The surface this binder covers on its target, an OmpR/PhoB-type domain-containing protein from Pleomorphomonas, centres on a helix where exposed nonpolar side chains lie among lysines and arginines. A tyrosine and a tryptophan sit nearby. Every structure and binding outcome here is computed rather than measured.

Target: MPQADWPAGSRLRKPTTAPIRLDARLDFLMSCKTEFGLTPAESRLLQCLMQARACTKPHLHAVVAPEAEPKIIDVFVCKIRGKLRKFQVRIDTIWGQGYAMTEESKRLVLARTGGQP

Starting binder, a 93-residue minibinder: PRNWAELSEEEIEELSMAAFEAIIDILDEQGVDDVDMSLFIKFMEGLENMMRHPDGGPTEEQLFEIFQTLGRKMGLTDKQIEDIFNIAMRIVN

Computed backbone of the complex, before any changes:
């Protein structure tokens, strides 16, 4: 049964109303490791790119590695690009702003992973 | 050889990312998986600043010292360090 916000007093646990499920997110992140050889930080970065049309570097930094120098995001993207090149997945640079993936690249990722990003 | 003074910020970012990707690809091919990220970021920033400030920024010799320190920590030979550094310099020149 999903947990989400529901009327007070019906059950003391909230059902899940979001389409994103914790177990599906964890399955996606584990698939990134097994299918692509990504580290946990690289997998979280790829997950962010899958979830949006484009991601700014400050957003990626805040979500993926807030305790590191912001430049680390560029390093992670370089690492991901290298690991995903053989799958013809492209990560595009939006110069001065951040990174994005085409819908085709997202489809290629989904074809090889489990879960839901 | 390109004139760094004529580069836009976008062109500097494009060249630096190409150099960083080449370095990372070579390190991955050689099985290097434990990179000192603080030093690598220092090198990345130094390379961009060298292009951004040709007359006042870091010199190539200063960048080589950073990369040499990084490469020795990764167990690279001095020859490997020189070869990889020269590939990066060729990309941005």
């Amino acid at each position: 049964m999903p947990q989400a916000d529901w009327p007070a007093g019906s059950r003391l646990r909230k059902p899940t109303t979001a389409p994103i499920r914790l177990d599906a997110r964890l399955d996606f992140l584990m698939s990134c490791k097994t299918e692509f050889g990504l580290t946990p930080a690289e997998s979280r970065l790829l997950q962010c790119l899958m979830q949006a049309r484009a991601c700014t570097k400050p957003h990626l930094h805040a979500v993926v590695a807030p305790e590191a120098e912001p430049k680390i995001i560029d390093v992670f993207v370089c690492k991901i690009r290298g690991k995903l090149r053989k799958f013809q997945v492209r990560i595009d640079t939006i110069w001065g702003q951040g990174y994005a993936m085409t819908e085709e690249s997202k489809r290629l990722v989904l074809a090889r992973t489990g879960g839901q990003p | 050889p390109r004139n760094w003074a004529e580069l836009s910020e976008e062109e500097i970012e494009e060249l630096s990312m190409a150099a960083f990707e080449a370095i990372i690809d070579i390190l991955d091919e050689q099985g290097v998986d434990d990179v000192d990220m603080s030093l690598f970021i220092k090198f990345m920033e130094g390379l961009e600043n060298m292009m951004r400030h040709p007359d006042g920024g870091p010199t190539e010799e200063q960048l080589f010292e950073i990369f040499q320190t990084l490469g020795r920590k990764m167990g690279l030979t001095d020859k490997q360090i020189e070869d990889i550094f020269n590939i990066a310099m060729r990309i941005v020149n």

Binder helix 1 runs from target W95 past C78 to R85, while helix 2 covers target K71, I72 and V75. Each variant is made from and compared with the template, meaning the best design so far.

## Variant 1: position 45

E to K at position 45, in helix 2, is predicted to weaken binding. The glutamate only grazes target K71, and the lysine variant cannot be placed reliably. Repulsion between the two lysines is a possible cause.

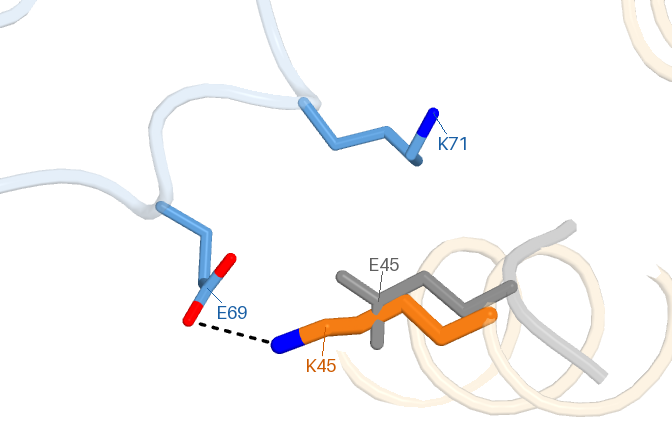
E (gray) to K (orange) at binder position 45, with target E69 and K71 in blue. Dashes in these pictures mark polar contacts in a single prediction; a bond that most other predictions lack is treated as absent in the text.

## Variant 2: position 48

With E to P at position 48, predicted affinity decreases. The helix 2 glutamate forms a salt bridge with target K71. The variant's placement is uncertain, but proline has no charge to offer and may also distort the helix.

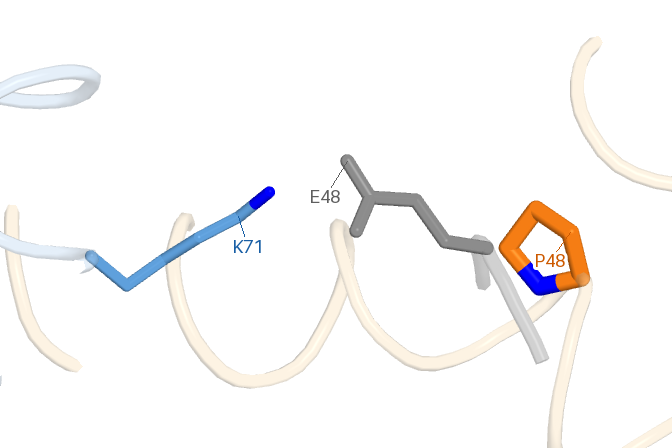
E to P at position 48, overlaid on the template's pose, with target K71.

## Variant 3: position 21

E to V at position 21 is expected to give a much weaker binder. From helix 1, the glutamate rests against target C78 and pairs with R81. Valine yields no dependable complex, which suggests that nonpolar contact cannot replace the charge pair.

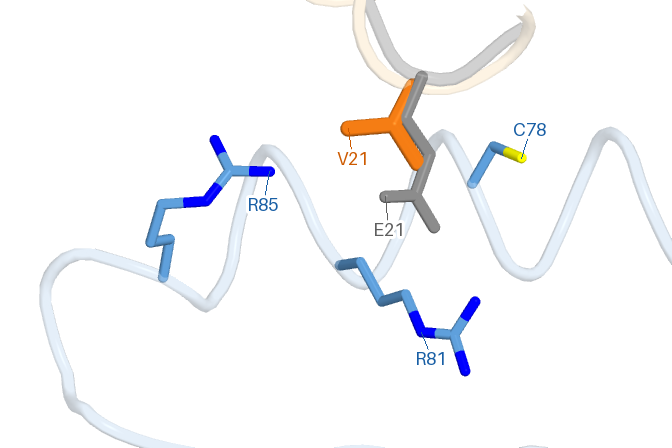
E to V at position 21, overlaid on the template's pose, with target C78, R81 and R85.

## Variant 4: position 41

After I to Q at position 41, the design is far less likely to bind, by the model. The helix 2 isoleucine lies against target K71 and I72, whereas the glutamine variant has no clear binding mode. A polar amide probably suits this largely hydrocarbon contact poorly.

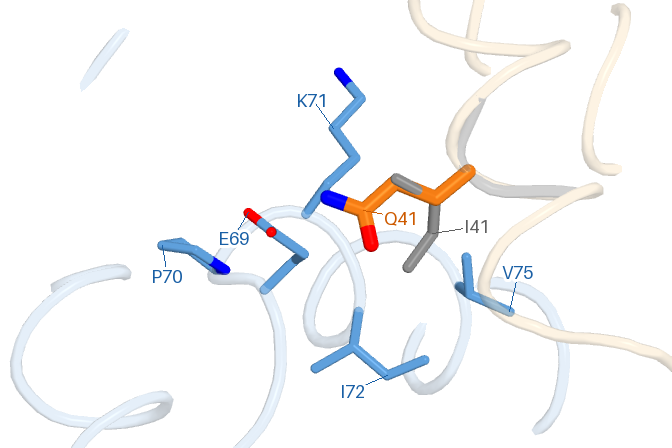
I to Q at position 41, overlaid on the template's pose, with target E69, K71, I72 and V75.

## Variant 5: position 28

D to E at position 28, in helix 1, leaves predicted affinity about the same, and the template stays. The aspartate's salt bridge with target K79 gives way to a glancing contact, so this particular bridge seems to contribute little.

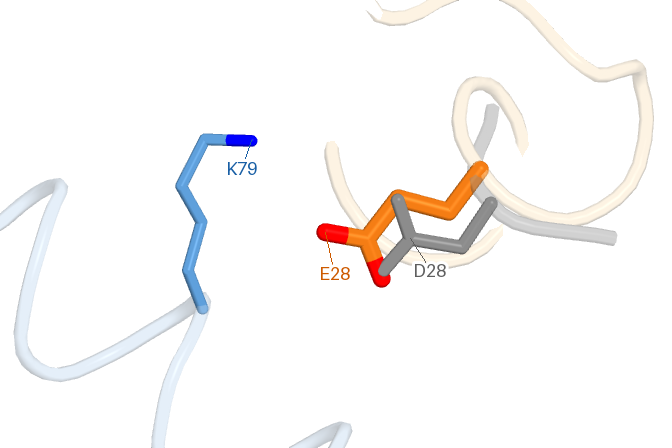
D to E at position 28, beside target K79.

## Variant 6: position 48

E to Y at position 48 is predicted to weaken binding greatly. Tyrosine cannot reproduce the salt bridge to target K71, and no trustworthy arrangement emerges. Since proline also fares worse here, the missing negative charge is the likely common cause.

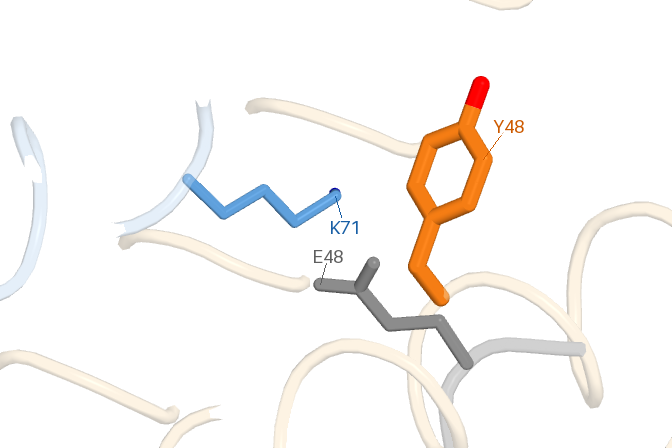
E to Y at position 48, beside target K71.

## Variant 7: position 41

With I to H at position 41, predicted affinity decreases sharply. Isoleucine fits against target K71 and I72, but the histidine variant finds no convincing fit. Like glutamine, histidine may be too polar or reach too far for this spot.

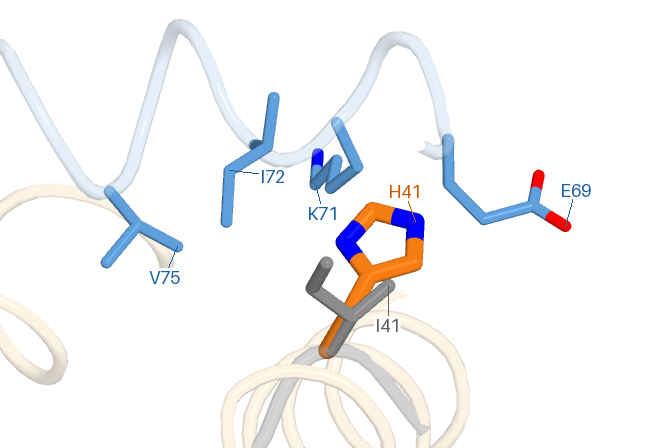
I to H at position 41, overlaid on the template's pose, with target E69, K71, I72 and V75.

## Variant 8: position 21

E to H at position 21 makes binding much less likely, by the model. The glutamate's contacts with target C78 and R81 have no reliable counterpart in the variant. Histidine is polar but mostly neutral, so polarity alone appears insufficient beside the arginine.

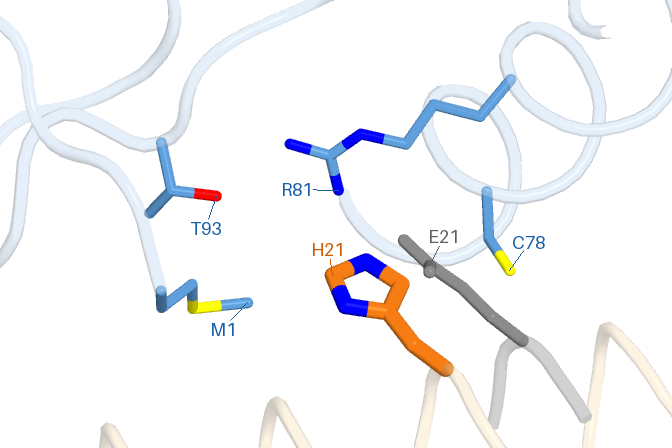
E to H at position 21, with target C78, R81 and T93.

## Variant 9: position 13

E to H at position 13, in helix 1, is predicted to strengthen binding greatly. Both side chains lie against target W95, but an imidazole ring may suit the indole better than a carboxylate does. Elsewhere, binder M17 gains target V77 and binder I41 gains target E69, while binder E14 leaves W95. This variant becomes the template.

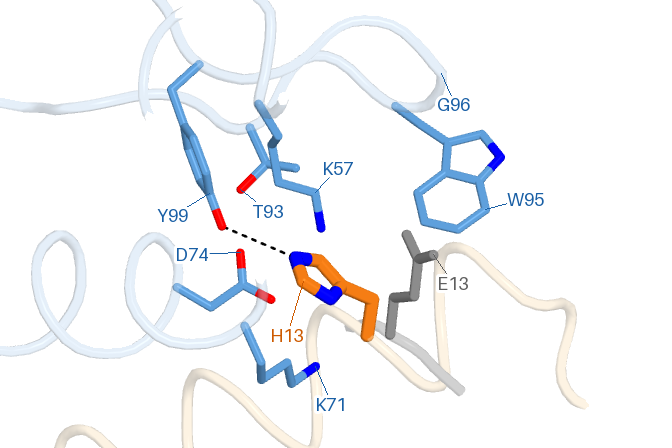
E to H at position 13, with target D74, W95 and Y99 among the residues drawn.

## Variant 10: position 24

I to K at position 24 is expected to produce a far weaker binder. The helix 1 isoleucine contacts target C78 and K79, and with lysine the complex is poorly defined. A positive charge on this nonpolar patch, next to a target lysine, is plausibly costly.

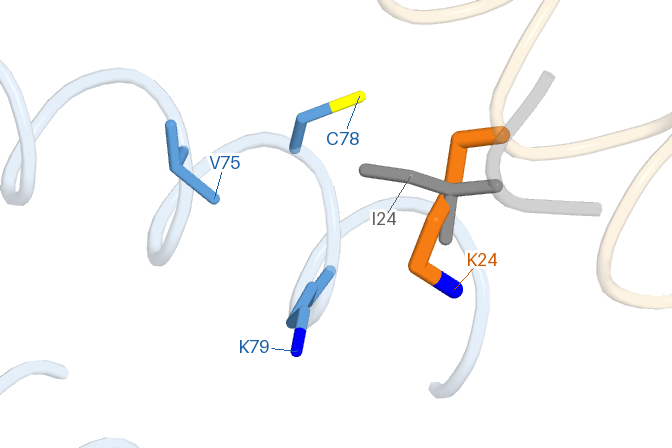
I to K at position 24, with target V75, C78 and K79.

## Variant 11: position 24

With I to F at position 24, the modelled interface improves markedly. Phenylalanine keeps target C78 and K79 and also reaches V75, apparently covering the nonpolar patch more fully. Binder H13 and M44 both gain contact with target D74, while binder F40 loses target V75. The template now carries H13 and F24.

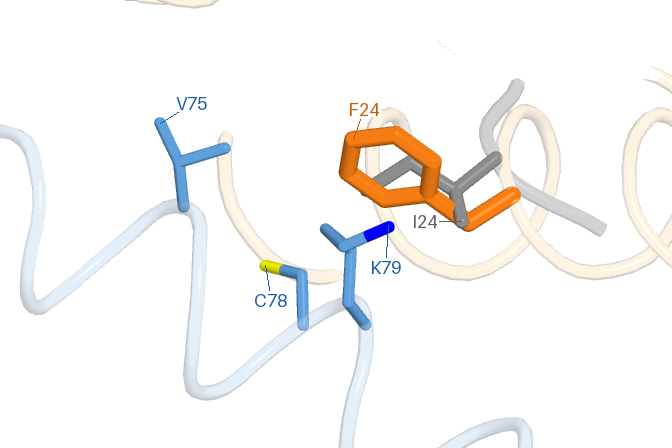
I to F at position 24, with target V75, C78 and K79.

## Variant 12: position 41

With I to F at position 41, the modelled interface deteriorates markedly. The ring touches target E69, K71 and I72, as isoleucine does. Binder F40 regains target V75, but binder H13, F20 and M37 lose target D74, C78 and I72, respectively. The added bulk may shift the binder enough to loosen both helices.

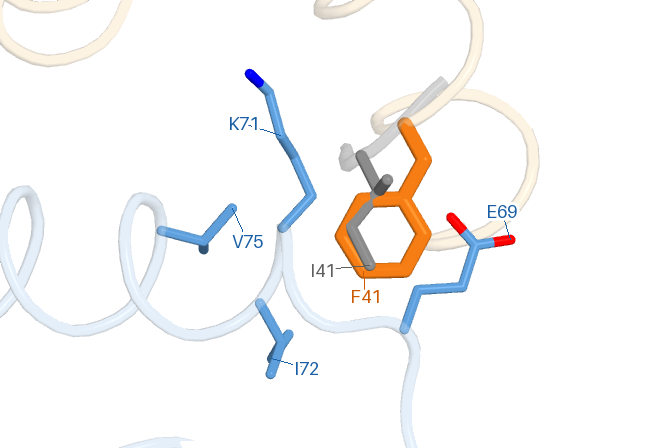
I to F at position 41, with target E69, K71, I72 and V75.

## Variant 13: position 41

I to A at position 41 increases predicted affinity. Alanine retains the contacts with target E69, K71 and I72. Binder F20 gains target V75, and binder D33, in a loop, gains a backbone hydrogen bond to target K79 while approaching the like-charged target E42. A small side chain may let the binder settle closer, consistent with the setbacks for glutamine, histidine and phenylalanine. A41 joins the template.

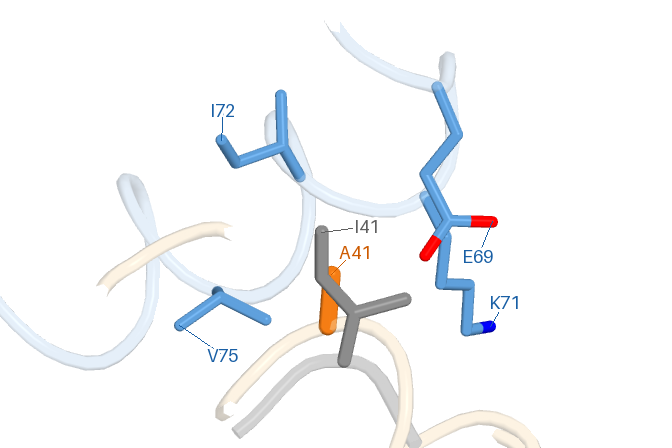
I to A at position 41, with target E69, K71, I72 and V75.

## Variant 14: position 21

E to N at position 21 is predicted to weaken binding severely. In this template the glutamate lies against target C78 and R81 and forms salt bridges with R81 and R85. The asparagine variant has no credible placement. As with valine and histidine, the lost charge is the likeliest explanation.

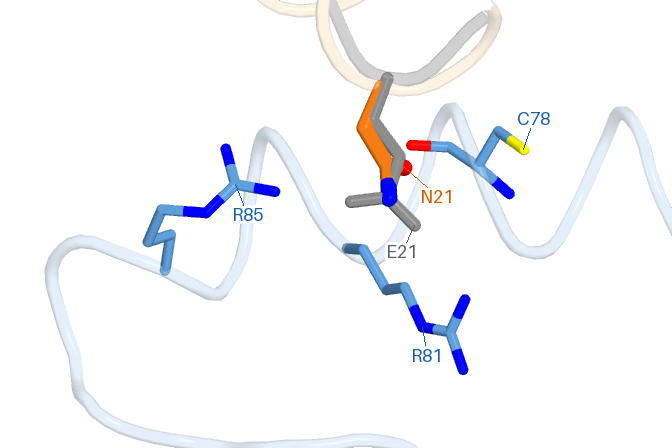
E to N at position 21, overlaid on the template's pose, with target C78, R81 and R85.

## Variant 15: position 44

M to L at position 44, in helix 2, is expected to bind about as well as the template, and is not kept. Either residue contacts target K71, D74 and V75, although binder F20 loses target V75 in the variant. A similarly sized nonpolar side chain seems an adequate substitute.

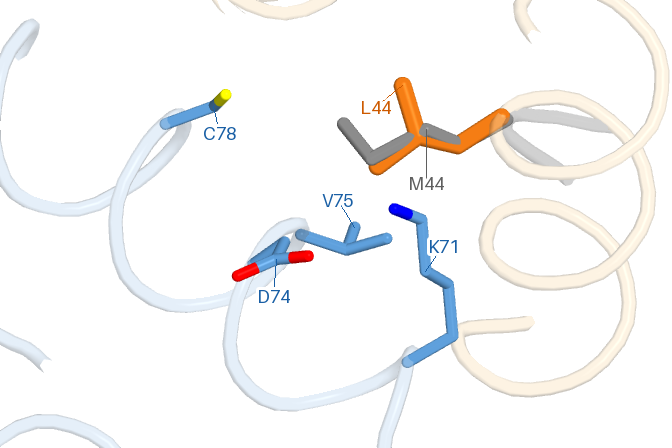
M to L at position 44, with target K71, D74, V75 and C78.

## Variant 16: position 45

After E to P at position 45, predicted affinity decreases. Proline removes a like-charge approach to target E69 and touches target K71. However, binder F20 loses target V75, and binder D33 loses its backbone hydrogen bond to target K79 along with its proximity to target E42. Proline may disturb helix 2 enough to outweigh the electrostatic relief.

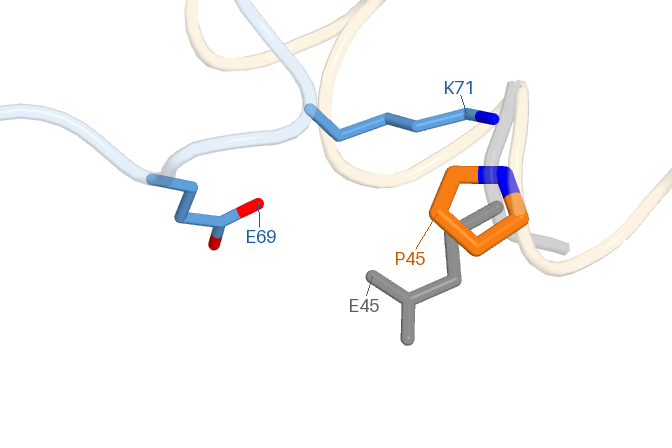
E to P at position 45, with target E69 and K71.

## Variant 17: position 44

M to K at position 44 makes the design far less likely to bind, by the model. Lysine keeps methionine's contacts with target K71, D74 and V75 and adds a salt bridge to D74, while binder E45 pairs with target K71. But the new charge also sits close to K71, and binder H13 loses target D74. Repulsion and the cost of partly burying a charge probably exceed the gain from new bridges.

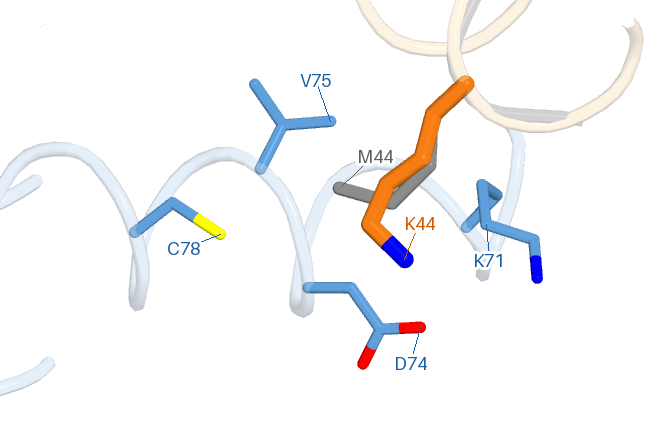
M to K at position 44, with target K71, D74, V75 and C78.

## Variant 18: position 37

M to F at position 37, in helix 2, is expected to give a much weaker binder. Both residues contact target I72, V75, F76 and K79. Binder D33 moves away from target E42, but also loses its backbone hydrogen bond to target K79 and its salt bridge with K83. The rigid ring may displace the loop where flexible methionine does not.

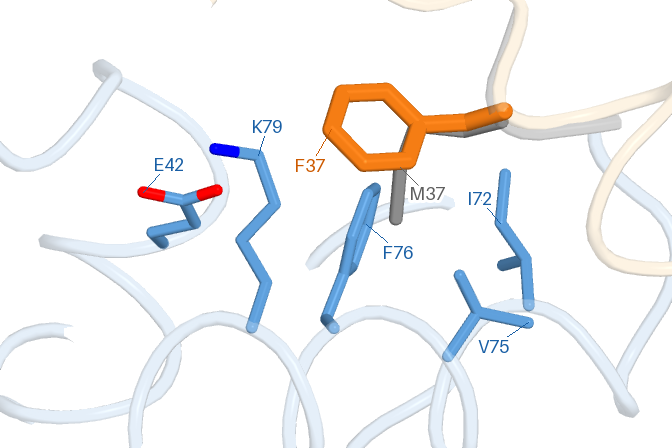
M to F at position 37, with target E42, I72, V75, F76 and K79.

## The final design

The best design combines three mutations: E to H at position 13, I to F at position 24 and I to A at position 41. It is expected to be a far stronger binder than the start, and its interface is modelled with confidence.

Final sequence: PRNWAELSEEEIHELSMAAFEAIFDILDEQGVDDVDMSLFAKFMEGLENMMRHPDGGPTEEQLFEIFQTLGRKMGLTDKQIEDIFNIAMRIVN

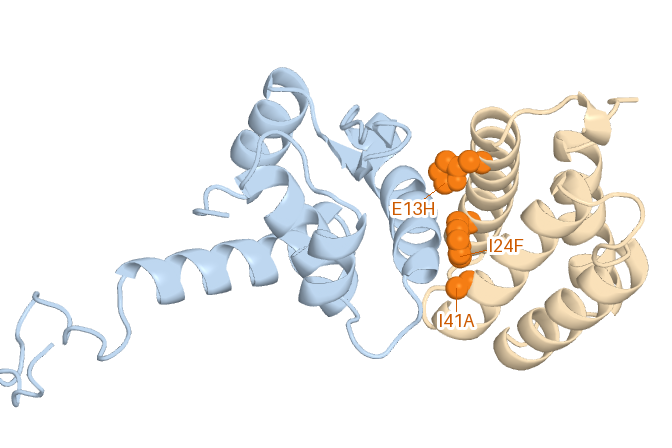
The whole final complex, with the target pale blue, the binder pale orange and the side chains that differ from the start as orange spheres.

## What this target wants

The predictions favor a nonpolar core fitted around target V75 and C78, built from binder M17, F20, F24, M37 and M44. The preferred size depends on the position: phenylalanine does best at 24, alanine at 41 and methionine at 37, while methionine and leucine serve about equally at 44. At one end, histidine is preferred to glutamate at binder position 13, against target W95.

Around that core, the predictions favor acidic side chains facing the target's basic ones. Binder E21, opposite target R81 and R85, and binder E48, opposite target K71, tolerate none of the replacements tried. Binder D25 and D33 also form modelled salt bridges, though no variant tests them directly.

The changes to avoid, by the model, are removing the acids at binder positions 21 and 48, placing lysine at 24, 44 or 45, putting proline into helix 2 at 45 or 48, using phenylalanine at 37, and filling 41 with a bulky or polar side chain.